The starting design is a 72-residue helical minibinder set against the strands of a WYL domain-containing protein from Desmospora.

Target: MIDETLRQAIRQEVPVQMIYLDQKGCITQRWVRVQSISRADILVYCLHKRAYRRFKRERVLAAALEDWSFSRCGMTGSTGMIGVD

Starting design: SAPDILAFNVLPNLRKMPPERVRRFARRFVRNPEVDPRVLRAMIRQLREYARTDPIYARILRIFLEALREAQ

The two are predicted to dock like this:
């Protein structure tokens, strides 16, 4: 689910909201453009900081596209996002 | 909505944590100005629904409500 959202953001070249937990237990919510996904990390461009950042994948707690991006992806079928909202 | 999806993604992570770790997370989460407050509202709404049938989420809901009271 989160991985699929991140891959969709790469494919569609759109930003994604991400919630991240660091080693100190600090929580960050960031708008990012996902550049790449590897086994251990994701590489993103953080729009707020205007800098590239590397996040460990297991510390990414949530990711979401904007609602208008979801609408354009055609996720309205009976097997789609029913029950998420 | 994006806040609902973000909240939905976070909750299973909390369900796996021991209660003291959830308390620490909740205290930091509710006080965090970088988190969209709509995410917290969505999370509480979803917790209330899940708590009706899941005692682990019921405990998590109580922890979050206590953290909110402490933060005022």
């Amino acid at each position: 689910m989160i991985d699929e959202t991140l891959r969709q953001a790469i494919r569609q070249e759109v930003p994604v909201q991400m919630i991240y937990l660091d080693q100190k237990g600090c929580i960050t919510q960031r708008w990012v453009r996902v550049q790449s996904i590897s086994r251990a990390d994701i590489l993103v461009y953080c729009l707020h900081k205007r800098a590239y950042r590397r996040f460990k994948r297991e510390r990414v707690l949530a990711a979401a596209l904007e609602d208008w991006s979801f609408s354009r992806c055609g996720m309205t079928g009976s097997t789609g996002m029913i029950g998420v909202d | 909505s994006a806040p609902d999806i973000l909240a939905f993604n976070v909750l299973p992570n909390l369900r796996k944590m021991p209660p003291e770790r959830v308390r620490r997370f909740a205290r930091r989460f509710v006080r965090n100005p970088e988190v969209d407050p709509r995410v917290l509202r969505a999370m509480i709404r979803q917790l209330r629904e899940y708590a009706r049938t899941d005692p682990i989420y019921a405990r998590i809901l109580r922890i979050f409500l206590e953290a909110l009271r402490e933060a005022q």

On binder helix 1, I5, L6, N9 and N13 lie along target L61 to A64, while binder F8 meets target M1. Helix 2 rests F25 and F29 on target I27. Binder R28 and the loop residues N32 and D36 add hydrogen bonds to target G25, I27 and Q29, respectively. All structures here are modelled, and binding effects are predicted from them rather than measured. Each edit is made to the working design, the best so far.

## Design 1: N32→D

Binder N32 hydrogen-bonds to the backbone of target I27. With aspartate here, the design is far less likely to bind, by the model, and has no dependable pose. Aspartate's side chain cannot donate a hydrogen bond as asparagine's can, which may explain the loss.

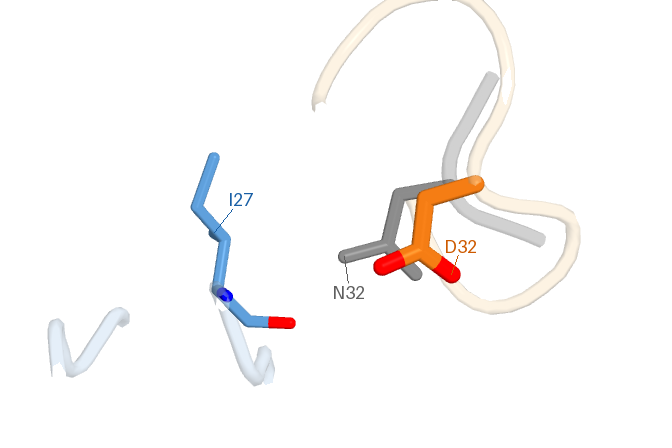
N32→D is overlaid on the earlier pose beside target I27, with the old side chain gray, the new one orange and the target blue. Here and below, any dashes link polar atoms that lie close in one sampled model; the text counts only contacts that most of the models share.

## Design 2: R28→Y

Tyrosine replaces binder R28, which bonds from helix 2 to the backbone of target G25. The edit is predicted to weaken binding greatly, leaving the binder's placement uncertain. A rigid ring probably cannot reach that backbone as flexible arginine does.

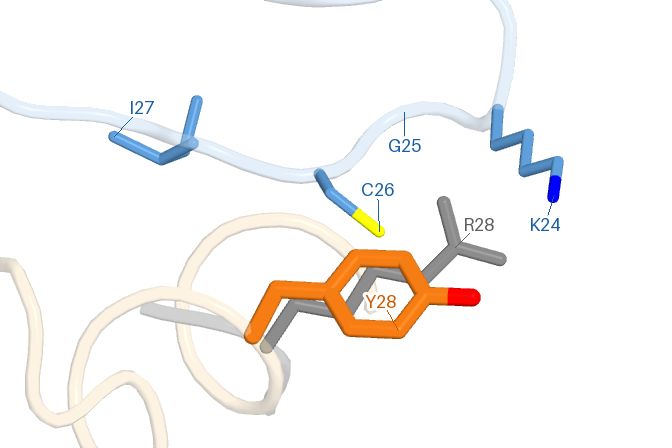
R28→Y is shown with target K24, G25, C26 and I27.

## Design 3: E34→I

Binder E34, a loop residue that only grazes target I27, T28 and Q29, becomes isoleucine. This design underperforms badly in silico, and no clear pose emerges. A hydrophobic side chain branched close to the backbone may distort the loop or suit its polar surroundings poorly.

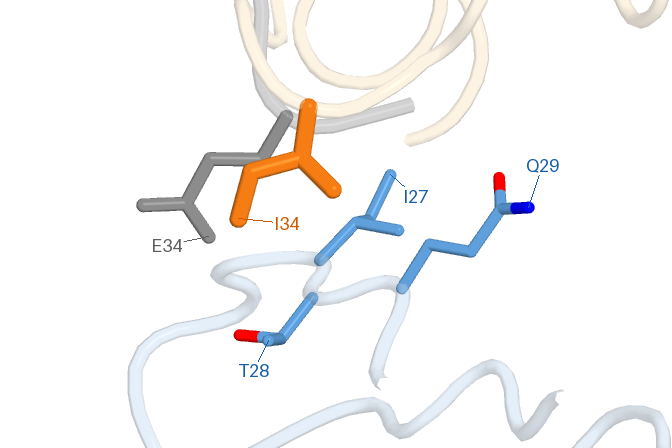
E34→I is overlaid on the earlier pose near target I27, T28 and Q29.

## Design 4: D36→F

Binder D36, whose backbone bonds to target Q29, becomes phenylalanine. Predicted binding falls sharply, and the model cannot place the binder reliably. Phenylalanine has the same backbone, so the effect may be indirect, through the loop's shape.

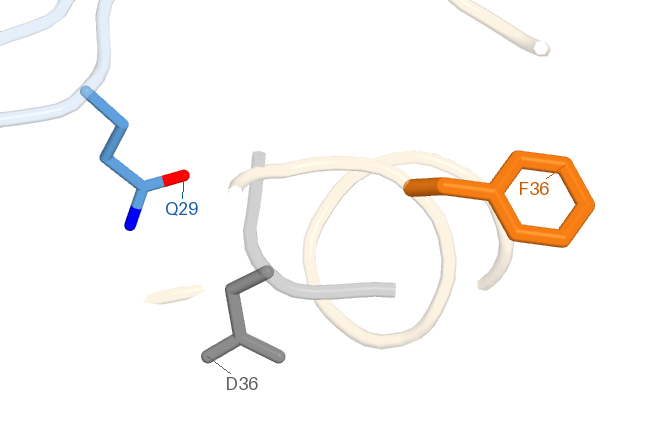
D36→F is overlaid on the earlier pose beside target Q29.

## Design 5: N9→W

Tryptophan replaces binder N9, which sits against target I2 and A62 and bonds to the backbone of target A63. By the model, binding becomes much less likely, with no settled pose. The large ring probably neither fits this space nor reproduces the small amide's hydrogen bond.

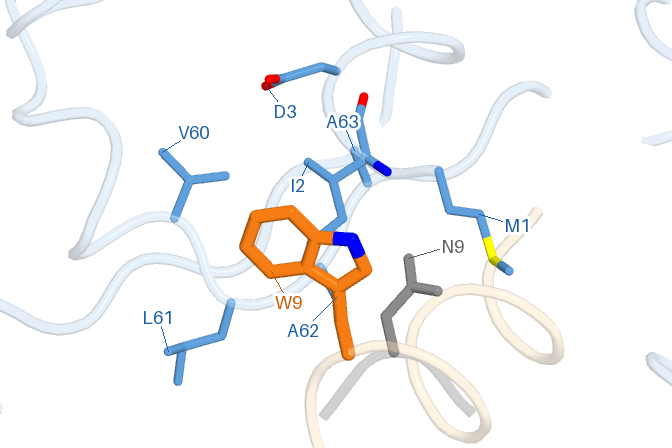
N9→W is overlaid on the earlier pose among target M1 to D3 and V60 to A63.

## Design 6: D36→S

Binder D36, with its backbone bond to target Q29, now becomes serine. The design falls far below the working design in silico, and its pose is doubtful. Bulk alone cannot explain both serine and phenylalanine, suggesting that aspartate's carboxylate helps organize the loop.

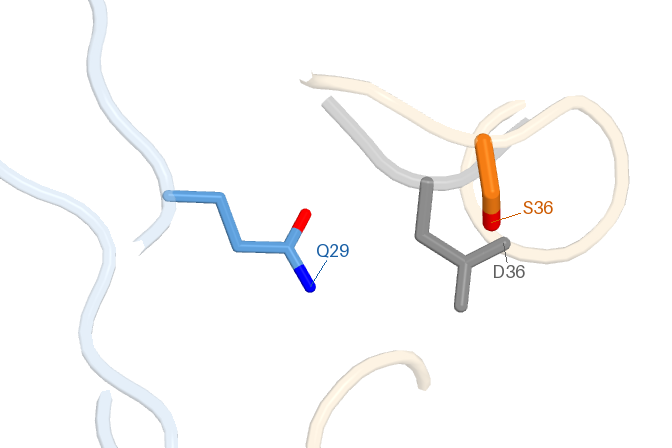
D36→S is overlaid on the earlier pose beside target Q29.

## Design 7: L6→Y

Binder L6 nestles among target Q17, I19, A62, A63 and A64. Changing it to tyrosine is predicted to weaken binding severely. No convincing complex forms in the model, perhaps because this largely nonpolar patch fits leucine but cannot accommodate a longer, hydroxyl-tipped ring.

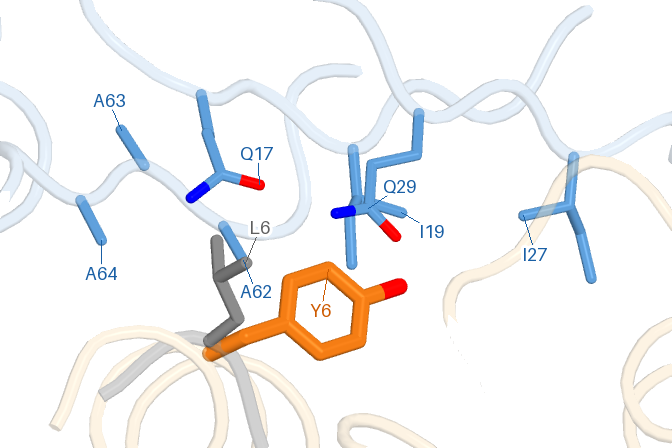
L6→Y is overlaid on the earlier pose with target Q17, I19, I27, Q29 and A62 to A64.

## Design 8: V35→W

Tryptophan replaces binder V35, which lightly brushes target I27 and Q29. The result is far less likely to bind, by the model, and its position is unresolved. The added bulk may push the loop away from the target strand. The starting design remains the working design.

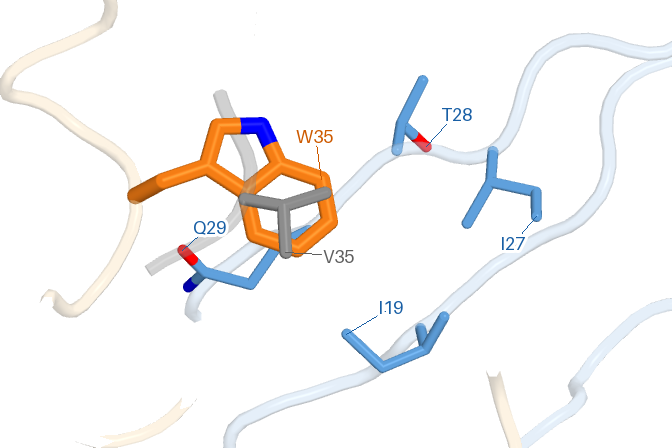
V35→W is shown with target I19, I27, T28 and Q29.

## Design 9: R59→E

Binder R59, on helix 4, has no consistent contact with the target and becomes glutamate. This design outperforms the working design in silico. E59 makes no lasting contact either, so contacts do not explain the gain, though reducing the binder's excess positive charge might help. R59→E is carried forward.

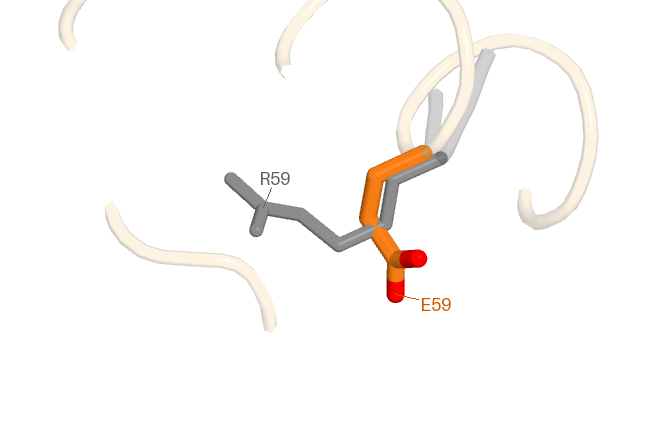
R59→E is shown with no target residue close enough to draw.

## Design 10: F25→Q

Glutamine replaces binder F25, which in the working design lies against target L21, I27 and L61. Predicted binding weakens greatly, and no reliable pose remains. A polar amide is probably a poor substitute for the ring covering these hydrophobic side chains.

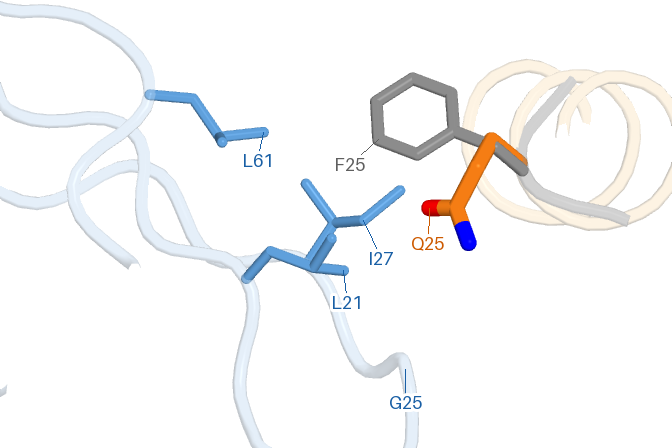
F25→Q is overlaid on the earlier pose among target L21, G25, I27 and L61.

## Design 11: E34→R

In the working design, binder E34 forms a salt bridge with target R30. With arginine instead, the design is more likely to bind, by the model.

Binder R34 leans on target T28 and makes a backbone-to-backbone hydrogen bond with target Q29, despite the like charge of target R30 nearby. Binder N13 also gains a bond to the backbone of target L61. These contacts may outweigh the lost salt bridge. Taken with the isoleucine result, this suggests that the position suits a long, flexible, polar side chain. R34 joins E59 in the working design.

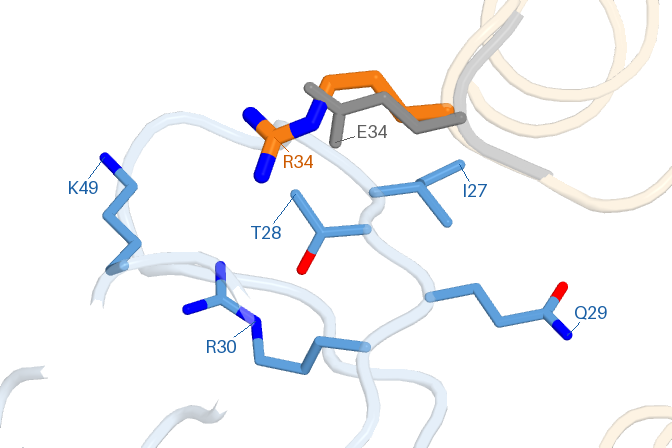
E34→R is shown with target I27, T28, Q29, R30 and K49.

## Design 12: P33→A

Alanine replaces binder P33, a loop residue without a regular partner on the target. The design underperforms by a wide margin in silico and lacks a trustworthy pose. Contacts offer no explanation, but proline's rigidity may hold binder N32 and R34 in position.

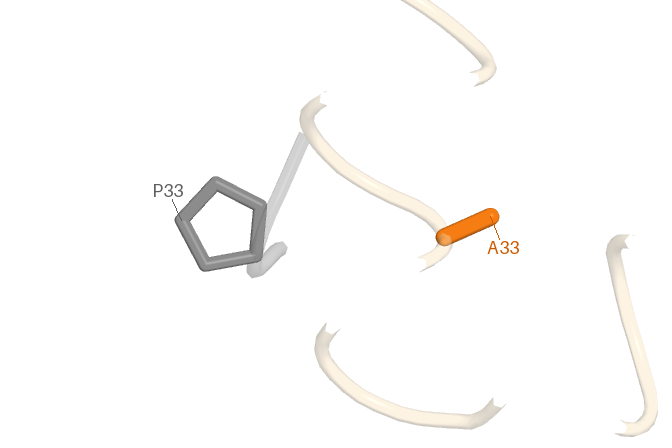
P33→A is overlaid on the earlier pose, with no target residue near enough to draw.

## Design 13: D36→S

Serine again replaces binder D36, whose backbone still bonds to target Q29, this time with R34 and E59 present. The edit is again predicted to weaken binding greatly, and the pose is uncertain. The preference for aspartate thus appears to survive the nearby charge reversal.

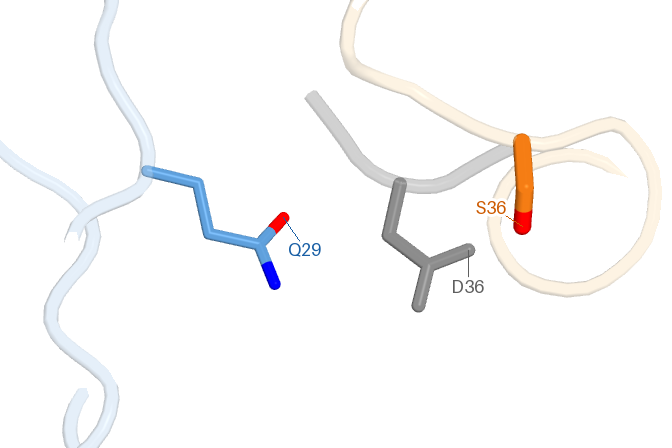
D36→S is overlaid on the earlier pose next to target Q29.

## Design 14: P12→E

Binder P12 lies within helix 1 and makes no sustained target contact. Replacing it with glutamate is predicted to strengthen binding. E12 also has no steady partner, but binder V10 now rests on target I19. Proline disrupts helical hydrogen bonding, so its removal may let the helix seat better, although the added negative charge could also contribute. The edit is kept.

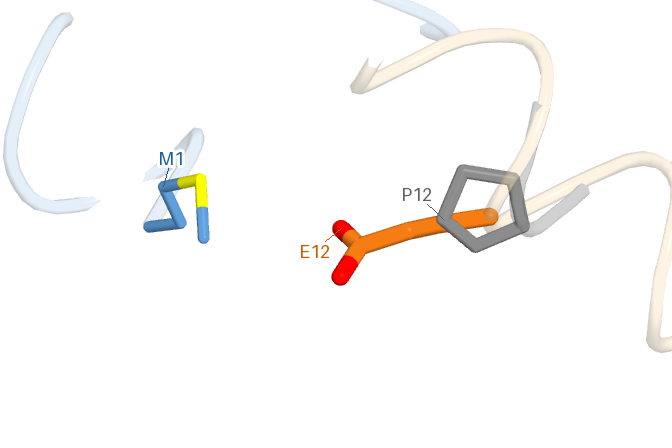
P12→E is shown with target M1.

## Design 15: F29→P

Proline replaces binder F29, which presses on target I27 from helix 2. By the model, this design is much less likely to bind. P29 keeps no stable target contact, and binder F8 loses its contact with target M1. Both the missing ring and a distorted helix could be responsible.

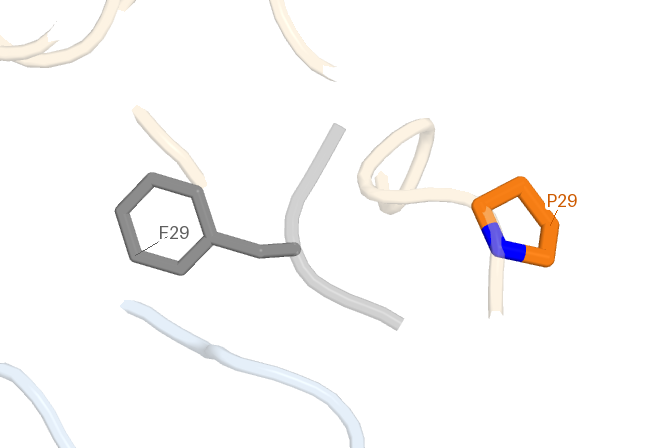
F29→P is shown with the old binder overlaid on the new pose and no target residue within drawing range.

## Design 16: F8→R

Binder F8, which touches target M1, becomes arginine. Predicted binding is about unchanged. R8 makes no persistent target contact, suggesting that the ring's contact with the end of the target chain contributes little. The working design retains F8.

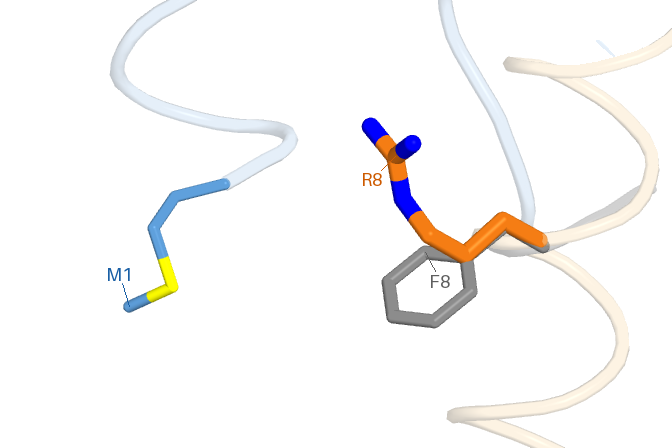
F8→R is shown beside target M1.

## What the target wants

The best overall is design 14, which combines P12→E, E34→R and R59→E. It far outperforms the starting design in silico, and its interface is modelled with confidence.

Final design: SAPDILAFNVLENLRKMPPERVRRFARRFVRNPRVDPRVLRAMIRQLREYARTDPIYAEILRIFLEALREAQ

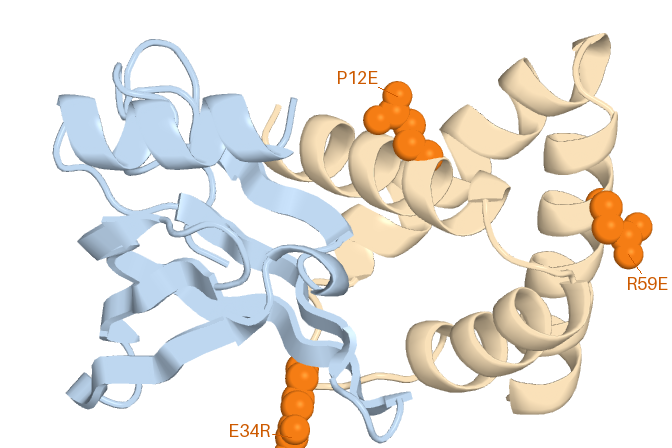
The final complex shows the target in pale blue, the binder in pale orange and the side chains changed from the start as orange spheres.

The predictions favor a binder that covers the target's nonpolar strand surface and hydrogen-bonds to its backbone. The cover comes from binder L6 and V10 near target I19, and binder F25 and F29 over target I27. The bonds come from the small amides of binder N9, N13 and N32 and the long side chain of binder R28.

In the binder's loop, the predictions favor rigid P33, compact V35 and aspartate at 36, with arginine at 34 lying along target T28 and Q29. Away from direct contact, they prefer glutamate to proline at binder position 12 and to arginine at 59, while position 8 accepts either phenylalanine or arginine.

The binder edits to avoid, by the model, are large rings at 6, 9, 28, 35 or 36, aspartate at 32, isoleucine at 34, glutamine at 25, proline at 29, and the loss of P33 or D36.